The target was the RteC protein of Sphingobacterium, with the sequence: MNGILALQLSFDLMIYDVHKVDYDPIKEIEAFWNHYVLDTISAHILQLLSTYLNGGLGENRLLKDEEMQEFATALYRVLIAYCIANHRNIDLRKMQLSAQAEERIGKELELSRKVAEFFGRLSK

The starting design was an antibody Fv, numbered sequentially along each chain: VH: QVQLVQSGAEVKKPGASVKVSCKASGYDFDYHSLNWMRQAPGQGLEWMGWISPITLLPTYADKFQGRVTFTLDTSISTAYMELSRLRSDDTAVYYCARTRLIGPYYIIDYWGQGTLVTVSS VL: DVVMTQSPLSLPVTLGQPASISCRSSQSLVDVLGTSKLHWYLQKPGQSPQLLIYLASNRASGVPDRFSGSGSGTDFTLKISRVEAEDVGVYYCMQSLTNPDTFGQGTKLEIK

Here is the predicted structure of the unmutated complex.
């Protein structure tokens, strides 16, 4: 119960961080992608949806509550950062991810391209 | 290089408080949660909880709820653990440890060097 | 709390011989993806713990291949195929499925 109220306050205050003099939406976006990869994100979103669809906590959870809270918070932070970057006309091509993050994203994009091509051949 | 450097040994009397610092370097402090563990002399390891730099919210093991406070100062990449109303059985080495994602899993990978806290009258 | 029980608690081993450490949990450590949230740490004399094995069977970076982990659910084993002098220390299993994270009692490996 107290953890939910603290999380609610944290979410309510997140948007106000954008007014800090050192707020940088590019750095927020970089930090997110340096930390999360697409297959991790899909698994975590699926757990959020499963919890909702089942009306509560399911058995054999993937993540503990605090880990899921961390992921949900990171999602909202990066959504705010994209919004602010767009509002301020910031060029996202200036974003510099870590070498590890760039490699992981590149592999996921190449795999998705091959999968899309495969299914395109099947439907012809 | 990932490093977690903790503050020095402390001697405290029963009823006092202690604050242990953990300064991180070699990684993005803002995206890796920190755990706190302790190890009483000649004993095993005990998890005390963790704090997220993303949520700024701590989670405490029930045993320590009400006596322990975790905080962060992200401007200097430093975490703090404060334990109050110290007892002699709080004598232990206290460790901070970093969490990283491997796939969808949170794994504790790097530990600080430890901080001996001795509680004696 | 999940109780983690290690055996043996003391393990004297001759150099070059194999060693095996057992860890049993009081409940299943399997998550929804079928992964056992069980990890192994080594604390060498005078040092802080270091990660050896994560998620039952995966070696951490820099860990020699003479270390292997196996098991699922409630019963887990750490094996060292040929013990070296640098392997001396206390081995801990740890579960991370539920709070609080809990450790086994430790197994002290010594060269006899």
């Amino acid at each position: 119960m107290n953890g939910i109220l603290a999380l609610q306050l944290s979410f309510d205050l997140m948007i106000y961080d954008v007014h800090k003099v050192d707020y940088d939406p590019i750095k927020e976006i970089e930090a997110f992608w340096n930390h999360y990869v697409l297959d991790t994100i899909s698994a975590h979103i699926l757990q959020l949806l499963s919890t909702y669809l089942n009306g509560g906590l399911g058995e054999n959870r993937l993540l503990k509550d605090e880990e899921m809270q961390e992921f949900a918070t990171a999602l909202y932070r990066v959504l705010i950062a994209y919004c602010i970057a767009n509002h301020r006309n910031i060029d996202l091509r200036k974003m510099q991810l870590s070498a590890q993050a760039e490699e992981r994203i590149g592999k996921e994009l190449e795999l998705s391209r091959k999968v899309a091509e495969f299914f395109g051949r099947l439907s012809k | 290089q990932v490093q977690l450097v903790q503050s020095g040994a402390e001697v405290k009397k029963p009823g006092a408080s202690v604050k242990v610092s953990c300064k991180a370097s070699g990684y993005d402090f803002d995206y890796h949660s920190l755990n706190w563990m302790r190890q009483a002399p000649g004993q095993g390891l005990e998890w005390m909880g963790w704090i997220s730099p993303i949520t700024l919210l701590p989670t405490y093991a029930d045993k320590f709820q009400g006596r322990v406070t975790f905080t962060l100062d992200t401007s200097i990449s430093t975490a703090y653990m404060e334990l109050s109303r110290l007892r002699s059985d709080d004598t232990a080495v206290y460790y901070c440890a970093r969490t990283r994602l491997i796939g969808p899993y949170y794994i504790i990978d790097y530990w600080g060097q430890g901080t001996l806290v001795t509680v004696s009258s | 709390d999940v109780v983690m029980t290690q055996s043996p608690l003391s393990l004297p081993v001759t150099l070059g011989q194999p060693a095996s450490i057992s860890c049993r949990s009081s409940q299943s450590l399997v998550d929804v993806l079928g992964t056992s949230k069980l990890h192994w740490y080594l604390q060498k004399p005078g040092q802080s713990p270091q990660l050896l094995i994560y998620l039952a069977s995966n070696r951490a970076s820099g860990v020699p291949d003479r270390f292997s982990g196996s098991g699922s659910g409630t019963d887990f084993t750490l094996k060292i195929s040929r013990v070296e002098a640098e392997d001396v220390g206390v081995y801990y299993c740890m579960q991370s499925l539920t709070n609080p994270d809990t450790f086994g009692q430790g197994t002290k490996l010594e060269i006899k």

All structures and effects on binding were computational predictions rather than measurements.

In the first trial, VL V30N was a large predicted loss for binding. VL Val30, in CDR-L1, had only grazed target Asn60, yet the variant could not be placed reliably on the target. So slight a contact did not explain the loss, although the β-branched valine may have helped to shape the loop. The starting design remained the running best.

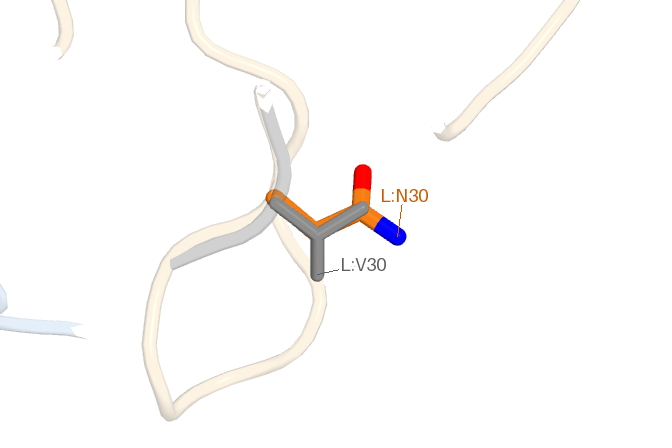
VL V30N overlaid on the earlier pose, with the old side chain gray and the new one orange; target residues, blue in other close-ups, were too distant to draw. Only one of the repeated predictions is pictured each time, with dashes for its possible hydrogen bonds; some don't hold up in repeat predictions, and the text doesn't count them.

According to the prediction, the VH Y31F variant bound the target far worse than the running best. VH Tyr31, in CDR-H1, had rested against target Ala31, Phe32 and His35, with a backbone hydrogen bond to His35. The variant gave no dependable complex and was dropped. Since phenylalanine lacks only the hydroxyl, that group presumably mattered, though the contacts did not show how.

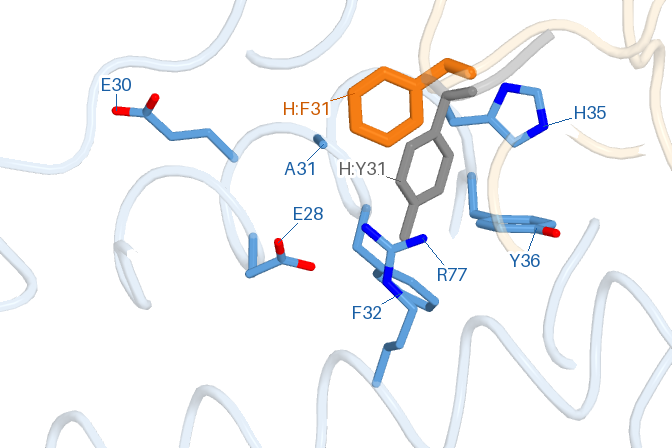
VH Y31F overlaid on the earlier pose, near target Ala31, Phe32, His35 and Tyr36.

The computed verdict on VL L33I was detrimental. VL Leu33, in CDR-L1, had lain against target Leu62, and with isoleucine the binding mode became uncertain. Isoleucine is similarly hydrophobic but branches closer to the backbone, so shape was a plausible cause. The substitution was not kept.

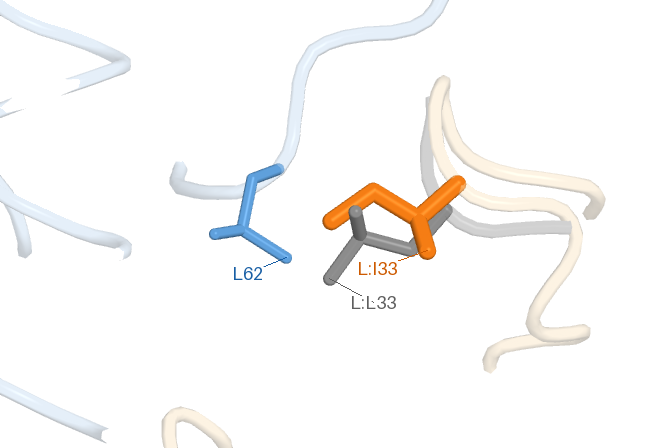
VL L33I overlaid on the earlier pose, beside target Leu62.

For VH I54E, the finding was that predicted binding deteriorated sharply. VH Ile54, in CDR-H2, had packed against target Glu70, Thr73 and Ala74 on a helix. No reliable pose emerged for the variant, which was set aside. Glutamate would have replaced a hydrophobic contact with a negative charge beside target Glu70, probably an unfavorable exchange.

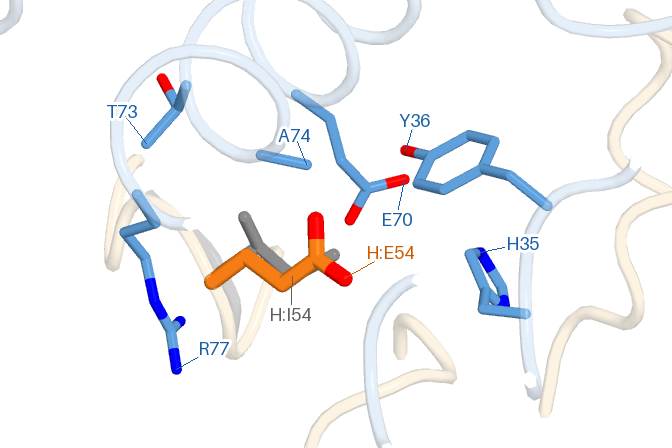
VH I54E overlaid on the earlier pose, near target Glu70, Thr73, Ala74 and Arg77.

The next trial examined VL V32L, which was predicted to reduce binding greatly. VL Val32, in CDR-L1, had touched target Asn60 and Leu62 and shared a main-chain hydrogen bond with Asn60. The longer leucine may have disturbed this close approach of the backbones, but its own contacts could not be established. Valine was retained.

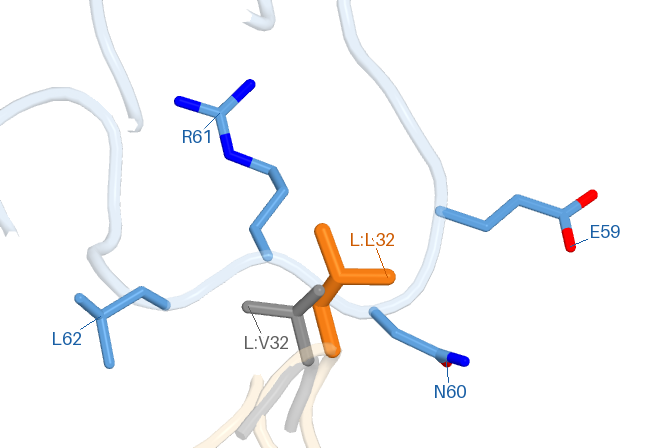
VL V32L overlaid on the earlier pose, beside target Glu59, Asn60, Arg61 and Leu62.

After the combined substitutions VL T35S, L97Y and P100S, modelled binding deteriorated. VL Thr35 in CDR-L1 and VL Pro100 in CDR-L3 had made no consistent target contact, while VL Leu97 in CDR-L3 had merely brushed target Arg61 and Lys64. The variant lacked a trustworthy pose, and the loss could not be assigned to any one change. None was carried forward.

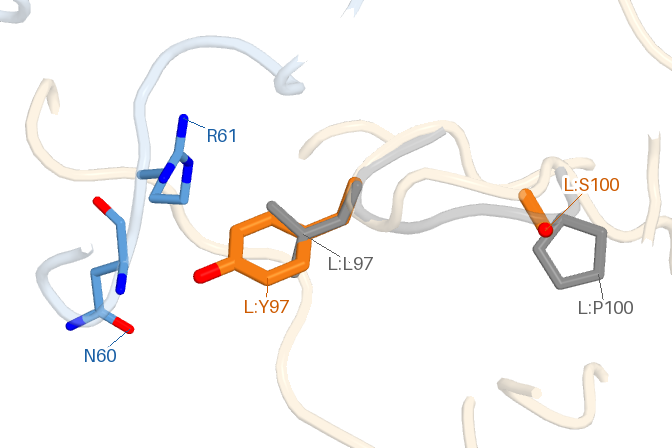
VL L97Y and P100S overlaid on the earlier pose, near target Asn60 and Arg61.

VH T55I was a large loss for computed binding. VH Thr55, in CDR-H2, had sat against target Glu70 and Thr73, whereas the variant found no well-defined position and was discarded. Isoleucine keeps the β-branch but adds bulk and gives up the hydroxyl, which suggested that this polar patch suited a smaller or more polar neighbor.

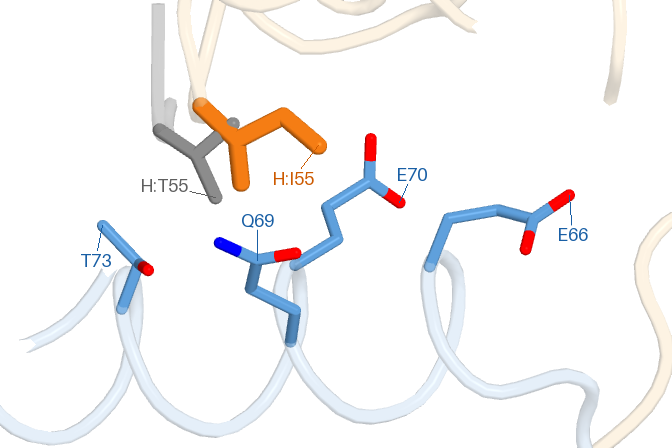
VH T55I with target Glu66, Gln69, Glu70 and Thr73.

The VH I54T variant was predicted to bind far worse than the running best. The packing of VH Ile54 against target Glu70, Thr73 and Ala74 again gave way to an uncertain complex. Because threonine is uncharged, repulsion could not account for both this result and that of glutamate. Loss of hydrophobic surface was the likelier common cause, and isoleucine stayed.

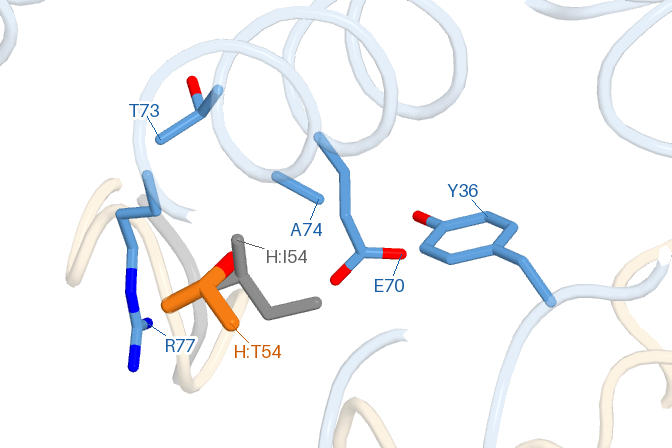
VH I54T overlaid on the earlier pose, near target Tyr36, Glu70, Thr73, Ala74 and Arg77.

For VH Y31L, I54Y and T59Y together, the predicted verdict was strongly detrimental. The changes removed the VH Tyr31 ring from target Ala31, Phe32 and His35, put a bulky ring where VH Ile54 had met target Glu70, Thr73 and Ala74, and enlarged VH Thr59, a CDR-H2 residue just touching target Glu66. Lost packing and crowding were both plausible, but no credible pose was available to distinguish them. The starting design was still the running best.

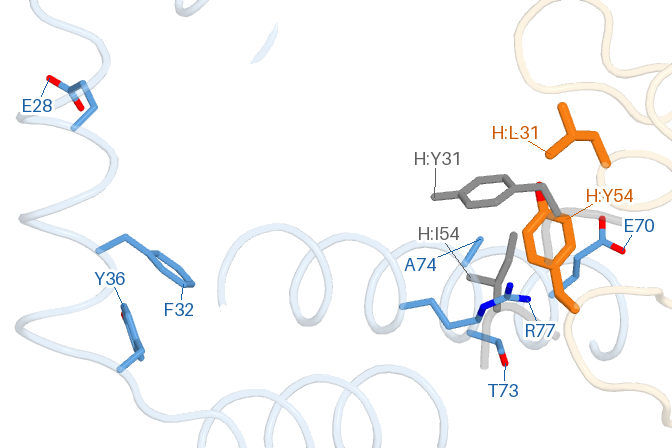
VH I54Y and Y31L near target Phe32, Tyr36, Glu70, Thr73 and Ala74.

For VH H32N and W50K with VL V30T, the finding was that predicted binding improved. In CDR-H2, VH Trp50 had packed against target Glu66 and Glu67; the lysine stayed against Glu66 and formed salt bridges with both, despite lying near the like charge of target Lys64. VH Asn32, in CDR-H1, grazed target His35 as the histidine had, while VL Thr30 turned a marginal contact with target Asn60 into a backbone hydrogen bond.

Elsewhere, VH Tyr106 gained packing with target His44, and VL Ser28 and Ser96 gained backbone hydrogen bonds to target Asn60 and Lys64, respectively. VL Asp31 and Val32 lost their packing with target Leu62. Charge complementarity was an attractive explanation, and threonine, unlike the earlier asparagine, preserved the β-branch at VL position 30, but no substitution was tested alone. All three entered the running best.

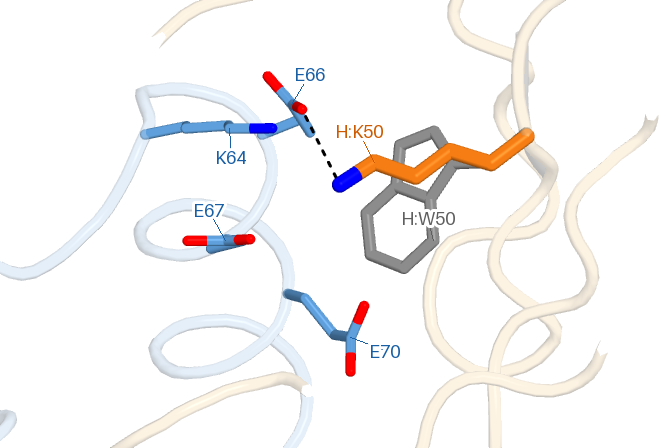
VH W50K with target Lys64, Glu66, Glu67 and Glu70.

The next trial examined VL L33Q, which was predicted to enhance binding. Glutamine lay against target Leu62 as leucine had, and VH Leu57 gained packing with target Ala6. These contacts did not clearly explain the gain. Unlike the isoleucine tried on the starting design, glutamine is unbranched at its β-carbon, and it may have preserved the fit while offering a polar tip to solvent. The variant became the running best.

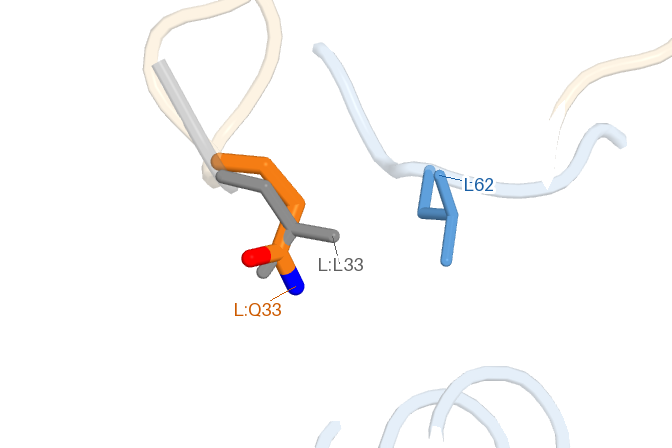
VL L33Q beside target Leu62.

After VH D30I, modelled binding of the target improved. VH Asp30, in CDR-H1, had made no stable target contact, and isoleucine only brushed target Arg77. The neighboring CDR-H2 gained packing, however, with VH Ser52 against target Glu70, VH Ile54 against target Arg77 and VH Thr55 against target Leu7. The benefit may therefore have been indirect, through closer seating of that loop. The substitution was carried forward.

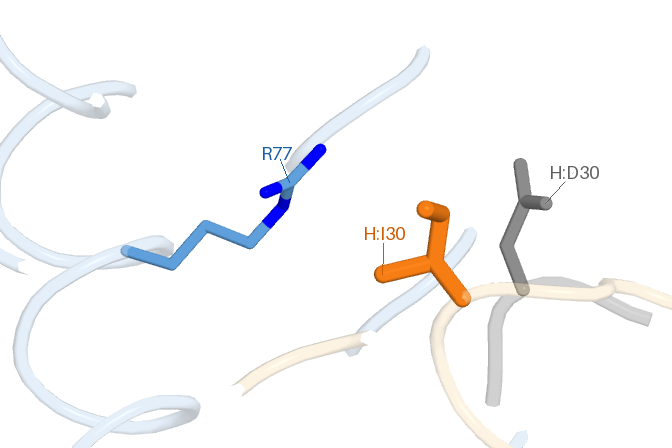
VH D30I beside target Arg77.

The combination of VH L101I, VH Y105S and VL D101L was a large predicted loss for binding. In CDR-H3, VH Leu101 had contacted target Tyr36 and Thr40, and VH Tyr105 had covered target Leu62. In CDR-L3, VL Asp101 had formed a salt bridge with target Lys64. The variant could not be positioned with confidence and was dropped. The altered branching, the missing ring and the lost charge could each have contributed.

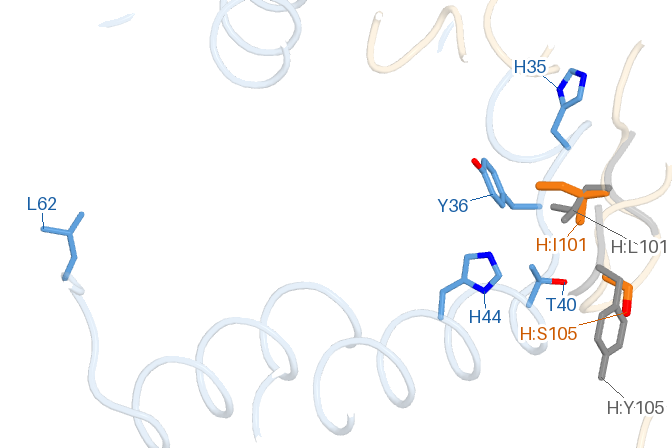
VH L101I and Y105S with target His35, Tyr36, Thr40, His44 and Leu62.

According to the prediction, the variant carrying VH I54V, VH Y106M and VL D31S bound worse than the running best. VH Val54 kept target Glu70, Thr73 and Ala74 but no longer packed against Arg77. VH Met106, in CDR-H3, kept target Leu63 and Glu67 but lost His44. VL Ser31, in CDR-L1, still grazed target Asn60 and Arg61 but not Leu62.

Nearby, VH Ile30 and Tyr31 gained packing with target Arg77 and Ala74, respectively, and VH Ser52 gained a hydrogen bond to target Glu70, while VH Thr55 lost target Gln69. The smaller side chains probably filled the interface less well, although their effects could not be separated. The running best was unchanged.

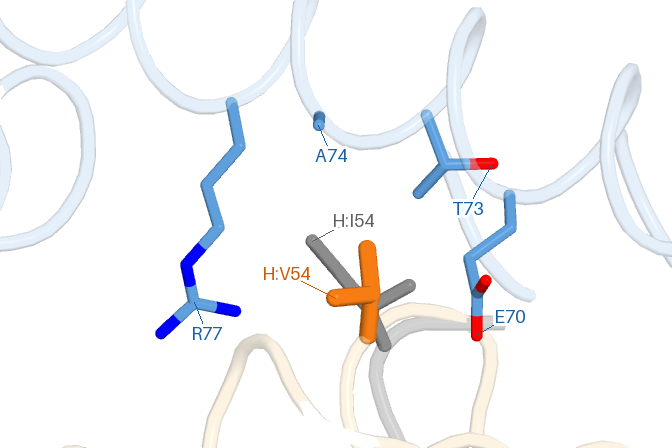
VH I54V with target Glu70, Thr73, Ala74 and Arg77.

The computed verdict on VL P100I was strongly detrimental. Neither residue made steady target contact from this CDR-L3 position. Nevertheless, VL Ser96 and Asn99 lost their hydrogen bonds to target Lys64, and VH Thr55 lost its packing with target Gln69, while VL Thr98 gained a backbone hydrogen bond to target Lys64. Proline restricts the backbone and may have held the loop in shape around that lysine. It was retained.

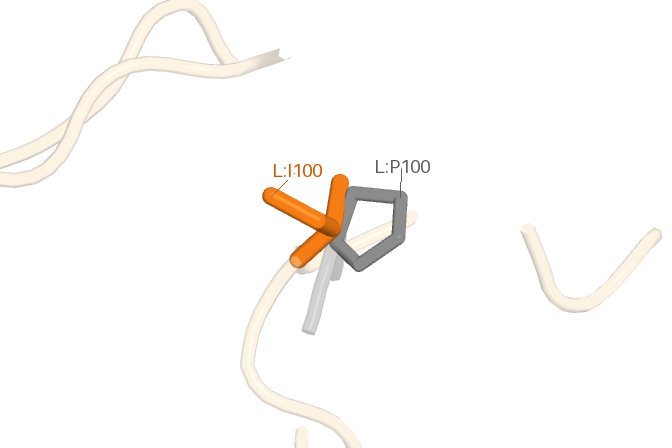
VL P100I, with no target residue near enough to be drawn.

The overall best design thus carried VH D30I, H32N and W50K with VL V30T and L33Q. It was predicted to bind far better than the starting design, and its interface was modelled with moderate confidence. Its sequence was: VH: QVQLVQSGAEVKKPGASVKVSCKASGYDFIYNSLNWMRQAPGQGLEWMGKISPITLLPTYADKFQGRVTFTLDTSISTAYMELSRLRSDDTAVYYCARTRLIGPYYIIDYWGQGTLVTVSS VL: DVVMTQSPLSLPVTLGQPASISCRSSQSLTDVQGTSKLHWYLQKPGQSPQLLIYLASNRASGVPDRFSGSGSGTDFTLKISRVEAEDVGVYYCMQSLTNPDTFGQGTKLEIK

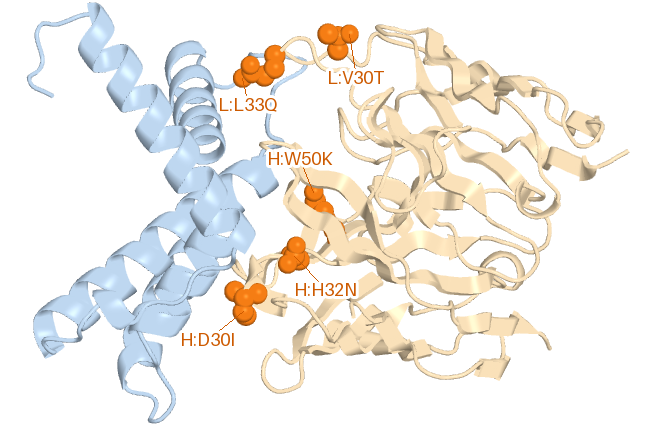
The final complex, with the target pale blue, the binder pale orange and the side chains that differed from the start as orange spheres.

Taken together, the predictions favored a binder that met the target's helices with closely fitted side chains. These were tyrosine at VH 31 against the target patch from Ala31 to Tyr36, hydrophobic isoleucine at VH 54 against target Glu70, Thr73, Ala74 and Arg77, and small, polar threonine at VH 55. VH Leu101, Tyr105 and Tyr106 supplied further packing, though they were varied only in combinations. The favored design also paired charges, with VH Lys50 facing target Glu66 and Glu67, and VL Asp101 facing target Lys64.

Along the target loop from Asn60 to Lys64, the predictions favored residues that appeared to preserve backbone hydrogen bonding: a β-branched residue at VL 30, valine at VL 32 and proline at VL 100. At the rim, they preferred glutamine at VL 33 and isoleucine at VH 30. They disfavored polar or acidic residues at VH 54, isoleucine at VH 55 or VL 33, and loss of the VL proline, as well as seemingly conservative substitutions such as VH Y31F and VL V32L.